# Editing a minibinder against a nucleotide pyrophosphohydrolase

The binder covers a mostly helical surface of its target, a nucleotide pyrophosphohydrolase, where leucines, valines, methionines and aromatic rings lie beside a few polar side chains. It is a 63-residue minibinder that meets this surface with helices 1 and 3.

Target sequence: MREKQKEVDAWISEHGGYWPPLSMLARLMEEVGELSREINLVYGMKKRKPEEKIKQIEDEMGDVLFNLICFANYLEIDLDKVFSDTMEKVQGKRS

Starting binder: SPERLFVEALYDIIQRLIVQLGRKLFPGAARGDPRDRRAFRRFVRARSRELRRYEEEMMAALD

Predicted complex (target, then binder):
């Protein structure tokens, strides 16, 4: 994740810099809502054609990931550490 | 399922980032400033409620 954070930081620096923090959070929440909508179309009662469904989920996951990385970069948070902590929490529930 | 694990991890990470933003926006909360503590809790609660709604929708769709 650290290398991906550096890649995004370089791109953002070339494209006008980071948005205000509340705007970045609002964008992240919007993209999470779009992902939820696409998941519901695949697995919920709202049916769509299968090939179209898979591509749309992948596209929204990418948008969520990009905005998450931007937000973490702004906050100066190491996503490798955050992910490790999250995985310990989730895996600990299994044991 | 891998899909449920993904959703759990994603929302845990986003929740952590919301808390960290709240700490940055209301730095007096850690020092016990009652105005900042109130604002911090309100901010985190509002954003976490919105996030929880999306998590519940995704989890229901995966059932």
């Amino acid at each position: 994740m650290r290398e991906k954070q550096k890649e995004v930081d370089a791109w953002i620096s070339e494209h006008g810099g980071y948005w205000p923090p509340l705007s970045m959070l609002a964008r992240l929440m919007e993209e999470v809502g779009e992902l939820s909508r696409e998941i519901n179309l695949v697995y919920g009662m709202k049916k769509r054609k299968p090939e179209e469904k898979i591509k749309q989920i992948e596209d929204e996951m990418g948008d969520v990931l990009f905005n998450l990385i931007c937000f973490a970069n702004y906050l100066e948070i190491d996503l490798d550490k955050v992910f490790s902590d999250t995985m310990e929490k989730v895996q600990g529930k299994r044991s | 399922s891998p899909e449920r694990l993904f959703v759990e991890a994603l929302y845990d990470i986003i929740q952590r980032l919301i808390v960290q933003l709240g700490r940055k926006l209301f730095p007096g909360a850690a020092r016990g400033d009652p105005r900042d503590r109130r604002a911090f809790r309100r901010f985190v609660r509002a954003r976490s409620r919105e996030l929880r709604r999306y998590e519940e929708e995704m989890m229901a769709a995966l059932d």

All structures and changes in binding described here are computed, and none is measured. Each step edits the reference, meaning the best design so far, and only improvements are carried forward.

## Step 1: F6Y

Problem: Binder Phe6, in helix 1, rests against target Met61. Is the F6Y variant predicted to bind worse than the reference?

Solution: Yes, worse, and no reliable pose emerges. The added hydroxyl may be hard to accommodate beside a nonpolar methionine.

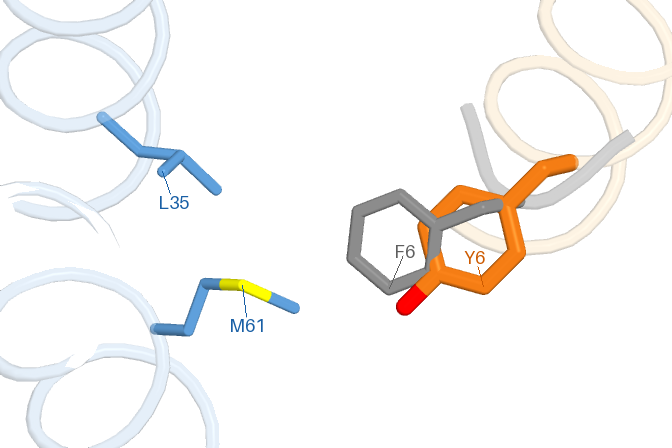
F6Y, with the old side chain in gray, the new one in orange, and target Leu35 and Met61 in blue. In every panel, a dashed line is a polar contact in that particular model; only those that persist from model to model count as bonds in the text.

## Step 2: E57D

Problem: In helix 3, binder Glu57 hydrogen-bonds to target Ser36. Would you keep the E57D variant or drop it?

Solution: Either way; predicted binding hardly shifts, so the reference stands. The shorter aspartate only grazes Ser36, and binder Leu62 loses contact with target Tyr43. The original hydrogen bond seems dispensable.

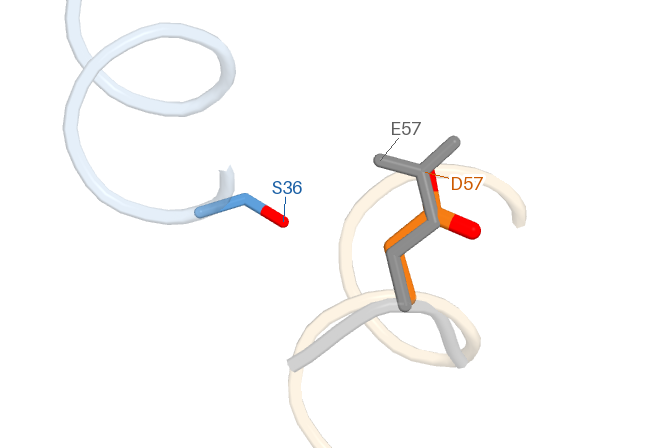
E57D beside target Ser36.

## Step 3: A9Q

Problem: Binder Ala9, in helix 1, just brushes target Thr86. Is A9Q an upgrade?

Solution: No, a predicted downgrade, with the binder's placement uncertain. Alanine's sparse contacts explain little, though glutamine may need more room than there is.

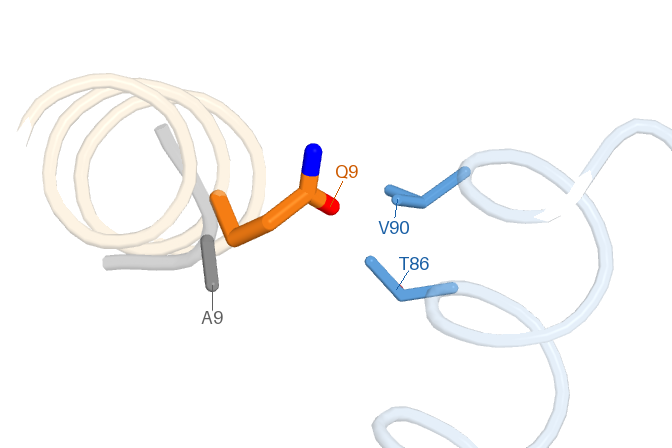
A9Q near target Thr86 and Val90.

## Step 4: I13Q

Problem: Ile13, in the binder's helix 1, nestles among target Leu68, Val82 and Thr86. Will I13Q let the binder engage the target more strongly?

Solution: No, less strongly in the prediction, which yields no convincing complex. A polar amide probably gives up water here without finding enough hydrogen-bond partners in return.

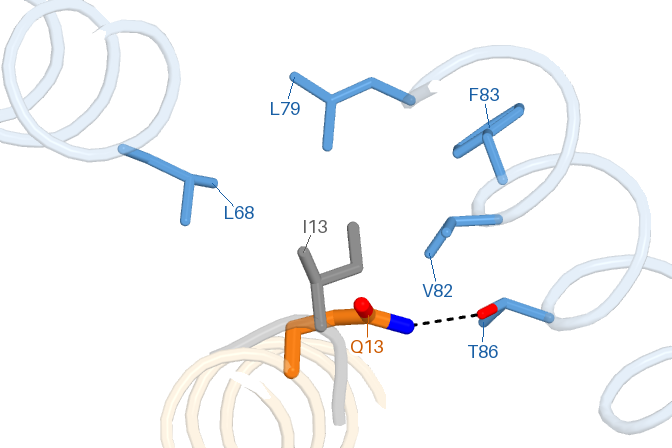
I13Q among target Leu68, Val82 and Thr86.

## Step 5: L21W

Problem: Binder Leu21, in helix 1, lies against target Leu25, Phe71 and Leu75. Which label fits L21W: beneficial, detrimental or neutral?

Solution: Detrimental to predicted binding. The binder has no well-defined position, perhaps because tryptophan's rigid double ring overfills a space that suits leucine.

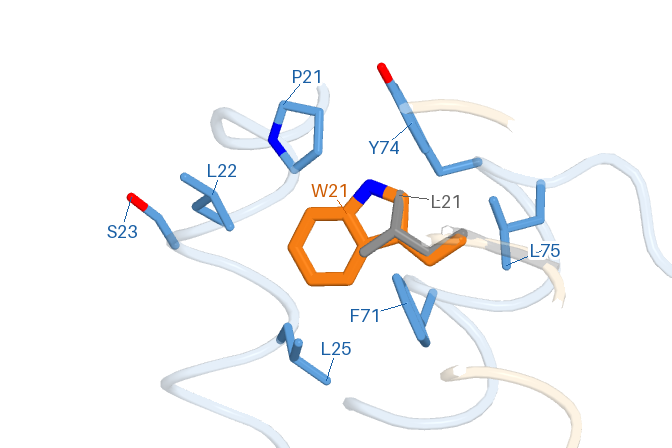
L21W with target Leu25, Phe71 and Leu75.

## Step 6: E57F

Problem: Binder Glu57 offers target Ser36 a hydrogen bond. Is binding worse or better with E57F?

Solution: Neither; it is predicted to be about unchanged. The ring lies against target Ser36 and Asn40, and binder Tyr11 gains a hydrogen bond to Ser36, while binder Glu50 parts from target Met29. These changes may cancel out.

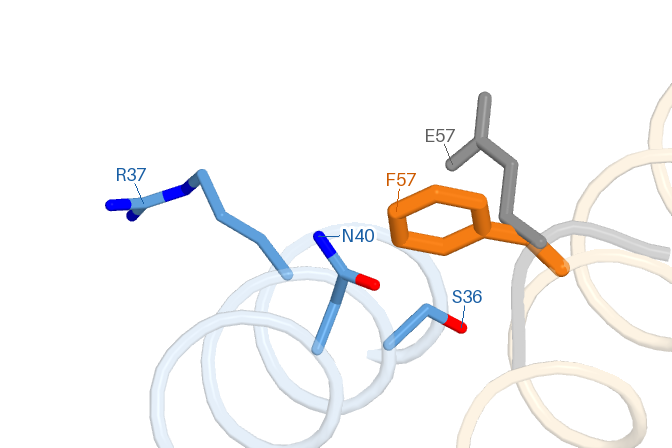
E57F beside target Ser36, Arg37 and Asn40.

## Step 7: I14V

Problem: Binder Ile14, in helix 1, contacts target Leu28. Is the I14V variant predicted to bind worse than the reference?

Solution: Yes, worse, with no dependable bound arrangement. Valine keeps the branching but is a carbon smaller, so it may leave a gap at Leu28.

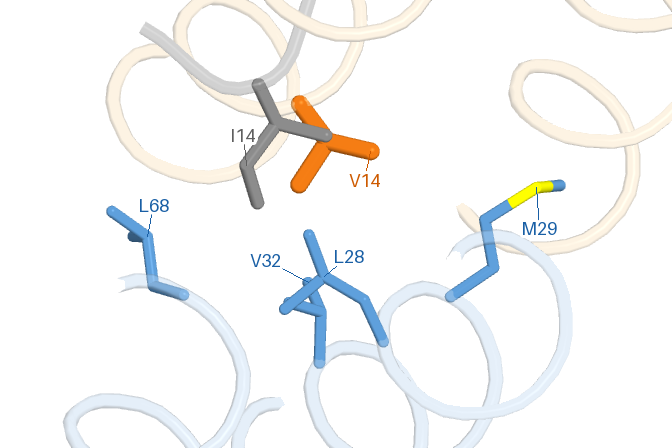
I14V near target Leu28, Met29, Val32 and Leu68.

## Step 8: I13Y

Problem: Binder Ile13 occupies the space between target Leu68, Val82 and Thr86. Would you keep the I13Y variant or drop it?

Solution: Drop it; predicted binding suffers, and the pose becomes uncertain. Tyrosine is probably too large here, and its hydroxyl may suit the site no better than glutamine's amide.

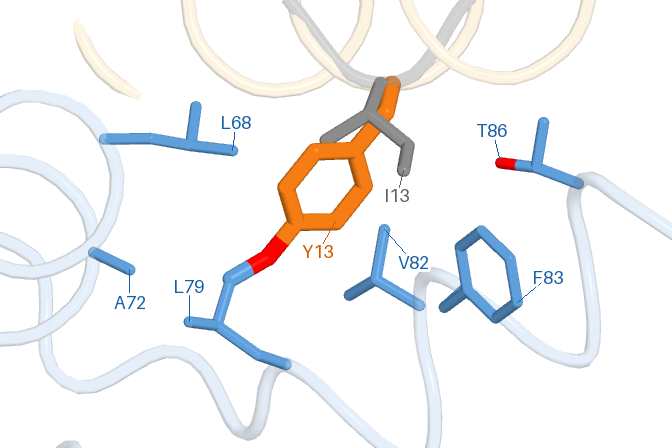
I13Y among target Leu68, Ala72, Val82 and Thr86.

## Step 9: I14W

Problem: Binder Ile14 makes a nonpolar contact with target Leu28. Is I14W an upgrade?

Solution: No, a computed downgrade that leaves the complex unresolved. Since both smaller valine and larger tryptophan do worse, the site seems to select for size and shape as well as hydrophobicity.

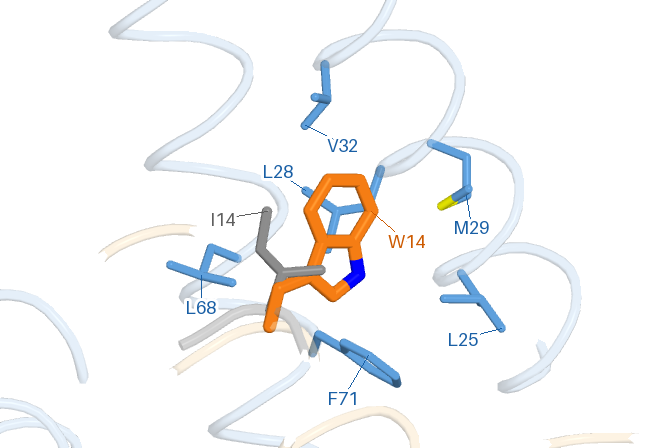
I14W with target Leu25, Leu28, Leu68 and Phe71.

## Step 10: R47A

Problem: Binder Arg47, in helix 3, leans on target Leu25. Will R47A let the binder engage the target more strongly?

Solution: No, about as strongly, as modelled. Alanine gives up that contact and only skims target Met29, suggesting that the arginine contributes little.

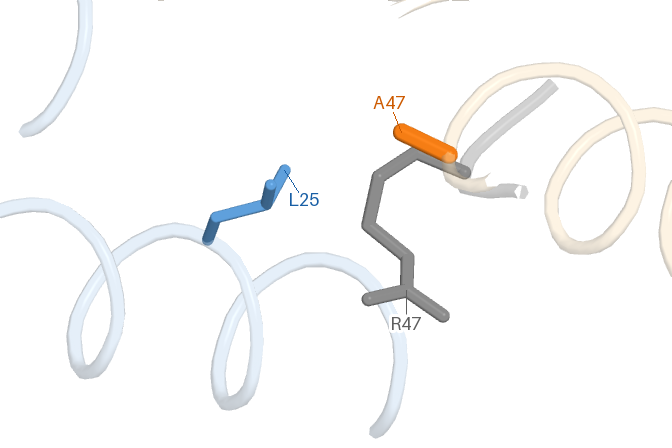
R47A beside target Leu25.

## Step 11: E50Q

Problem: Binder Glu50, in helix 3, rests on target Met29. Is E50Q best labelled beneficial, detrimental or neutral?

Solution: Neutral, by prediction. Glutamine keeps the Met29 contact, which probably depends more on the side chain's length than on its charge.

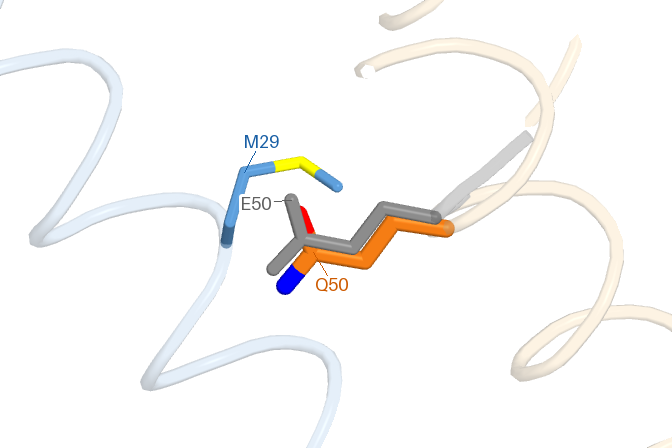
E50Q beside target Met29.

## Step 12: E57S

Problem: The reference is still the starting binder, with its Glu57 hydrogen-bonded to target Ser36. Is binding worse or better with E57S?

Solution: Better, as computed, and this variant becomes the reference. Ser57 hydrogen-bonds to target Asn40. Binder Tyr54 now meets target Ser36, and binder Leu25 meets target Leu22, while binder Tyr11 and Ala61 lose target Val32 and Ile39, respectively. The small polar side chain may let helix 3 settle more favorably.

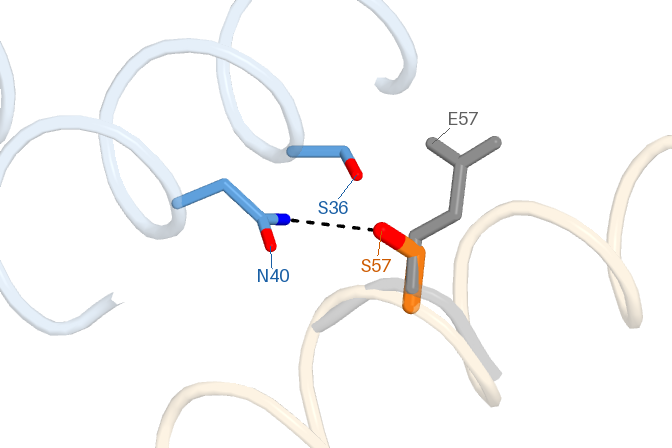
E57S with target Ser36 and Asn40.

## Step 13: D63N

Problem: Asp63, in the loop that ends the binder, has no lasting target contact. Is the D63N variant predicted to bind worse than the reference?

Solution: No, it is roughly equivalent. Asparagine finds no steady partner either, so this side chain's charge appears unimportant.

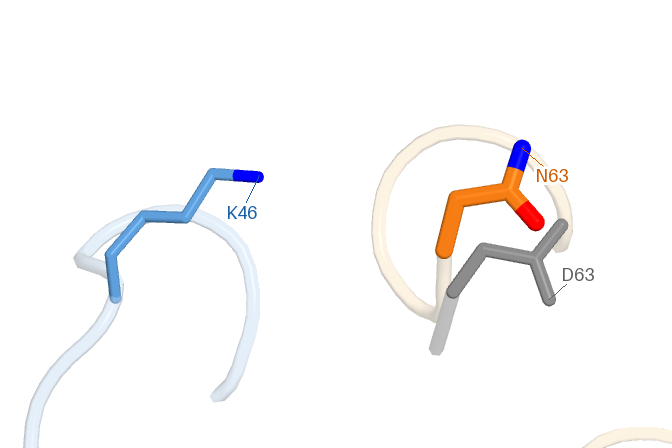
D63N with target Lys46.

## Step 14: S57H

Problem: Binder Ser57 hydrogen-bonds to target Asn40. Would you keep the S57H variant or drop it?

Solution: Drop it; modelled binding suffers. Histidine only brushes target Ser36 and Asn40. Binder Tyr11 and Ala61 regain their earlier contacts, but binder Phe6, Tyr54 and Leu62 lose target Leu35, Ser36 and Ile39, respectively. Histidine seems to undo the seating that serine allows.

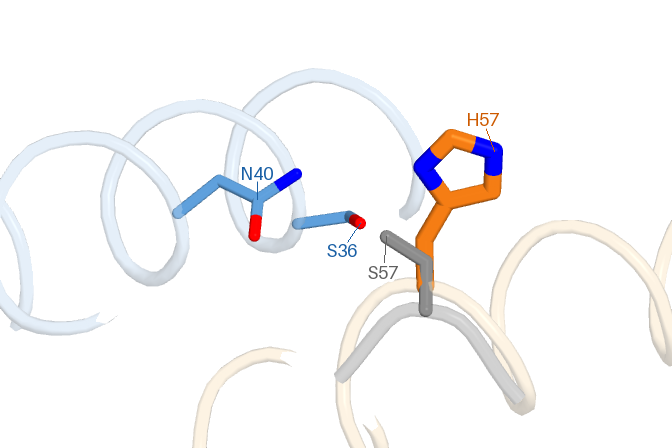
S57H with target Ser36 and Asn40.

## Step 15: R16Y

Problem: In the reference, binder Arg16 of helix 1 forms a salt bridge with target Asp85. Is R16Y an upgrade?

Solution: Yes, a predicted upgrade, and it joins E57S in the reference. Tyrosine lies against target Ile77 and Val82. Covering these nonpolar residues is plausibly worth more than a salt bridge that competes with water.

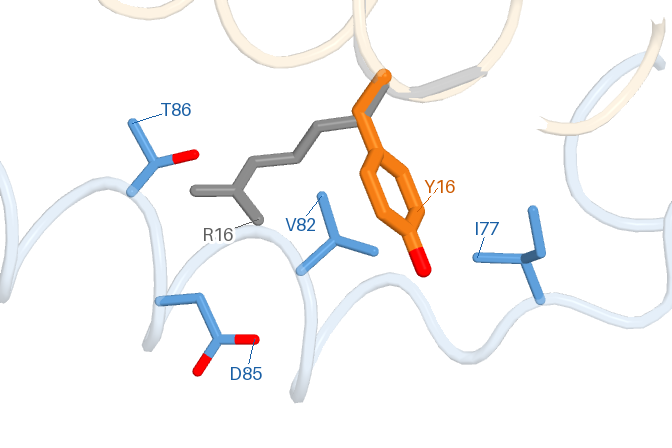
R16Y among target Ile77, Val82, Asp85 and Thr86.

## Step 16: L62S

Problem: Binder Leu62, at the end of helix 3, touches target Ile39 and Tyr43. Will L62S let the binder engage the target more strongly?

Solution: No, far less strongly by prediction, and no credible pose remains. Small, polar serine probably removes a hydrophobic anchor for this end of the helix.

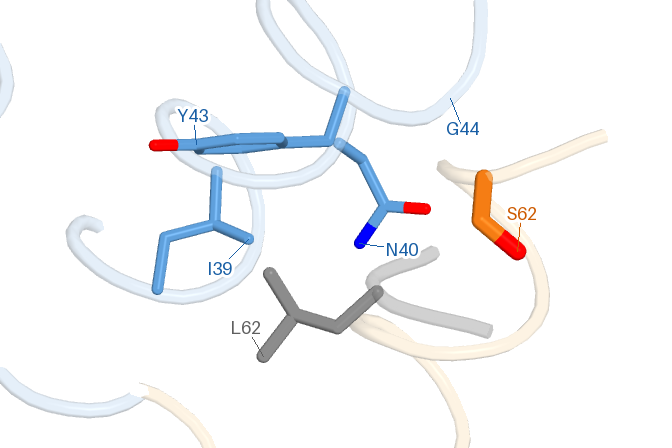
L62S laid onto the earlier design's pose, near target Ile39, Asn40, Tyr43 and Gly44.

## Step 17: E8A

Problem: Binder Glu8, in helix 1, has no consistent partner on the target. Which label fits E8A: beneficial, detrimental or neutral?

Solution: Beneficial to predicted binding, so the reference takes it on. Ala8 tucks against target Val90. That small nonpolar contact may help, as may alanine's preference for helices.

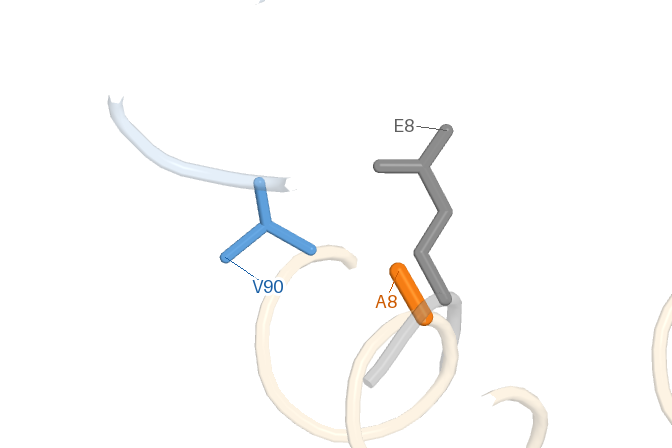
E8A beside target Val90.

## Step 18: I13L

Problem: Binder Ile13 still sits against target Leu68, Val82 and Thr86. Is binding worse or better with I13L?

Solution: Far worse, as modelled. Leucine keeps target Leu68 and Val82 but trades Thr86 for Leu79. Binder Asp12 loses its hydrogen bond and packing with target Thr86, and binder Leu10 leaves target Val64, although binder Tyr11 regains target Val32. Moving the side chain's branch point apparently disturbs the fit along helix 1.

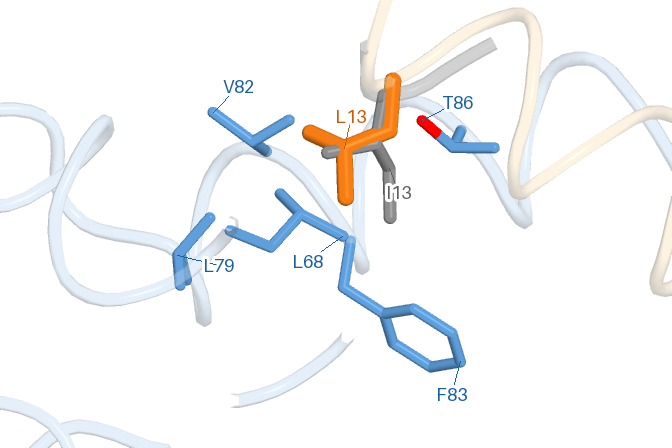
I13L among target Leu68, Leu79, Val82 and Thr86.

## Step 19: I13G

Problem: Binder Ile13 reaches target Leu68, Val82 and Thr86. Is the I13G variant predicted to bind worse than the reference?

Solution: Yes, far worse, and the binder cannot be placed with confidence. Lacking a side chain, glycine probably leaves a cavity and may also loosen the helix.

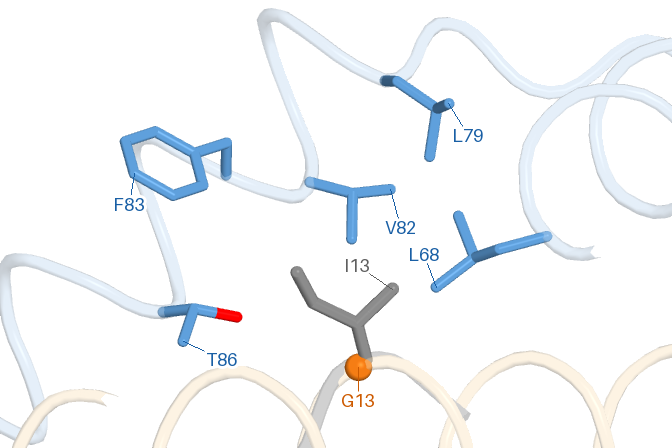
I13G laid onto the earlier design's pose, among target Leu68, Val82 and Thr86.

## What does this target want from a binder?

The best design carries E8A/R16Y/E57S. It is predicted to bind far better than the start, and its interface is modelled with confidence.

Final binder: SPERLFVAALYDIIQYLIVQLGRKLFPGAARGDPRDRRAFRRFVRARSRELRRYEESMMAALD

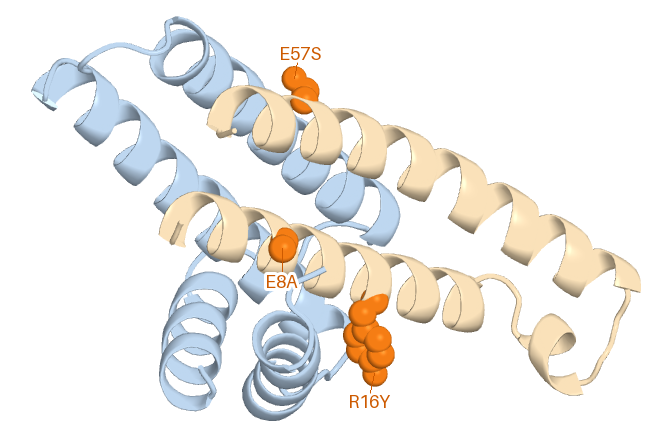
The final complex, with the target in pale blue, the binder in pale orange and the E8A/R16Y/E57S side chains as orange spheres.

The predictions favor a closely fitted nonpolar face on binder helix 1. Its Ile13 sits against target Leu68, Val82 and Thr86, and outperforms glutamine, tyrosine, glycine and even leucine. Binder Phe6, Ala9, Ile14 and Leu21 also beat the replacements tried. Binder Leu10, Asp12 and Leu17 contact the target too, though no edit tests them. Alongside this face, the binder does better with tyrosine at 16, covering target Ile77 and Val82, and alanine at 8, beside target Val90.

On binder helix 3, the predictions favor hydrophobic Leu62 against target Ile39 and Tyr43, and a small hydrogen-bonding serine at 57 facing target Asn40. Binder Phe43, Tyr54 and Met58 add further, untested packing, while binder positions 47, 50 and 63 each tolerate the loss of charge tried there.

The changes to avoid, by these predictions, are added polarity on the nonpolar face, large rings at binder positions 13, 14 and 21, and trimming or reshaping the hydrophobic side chains that already fit.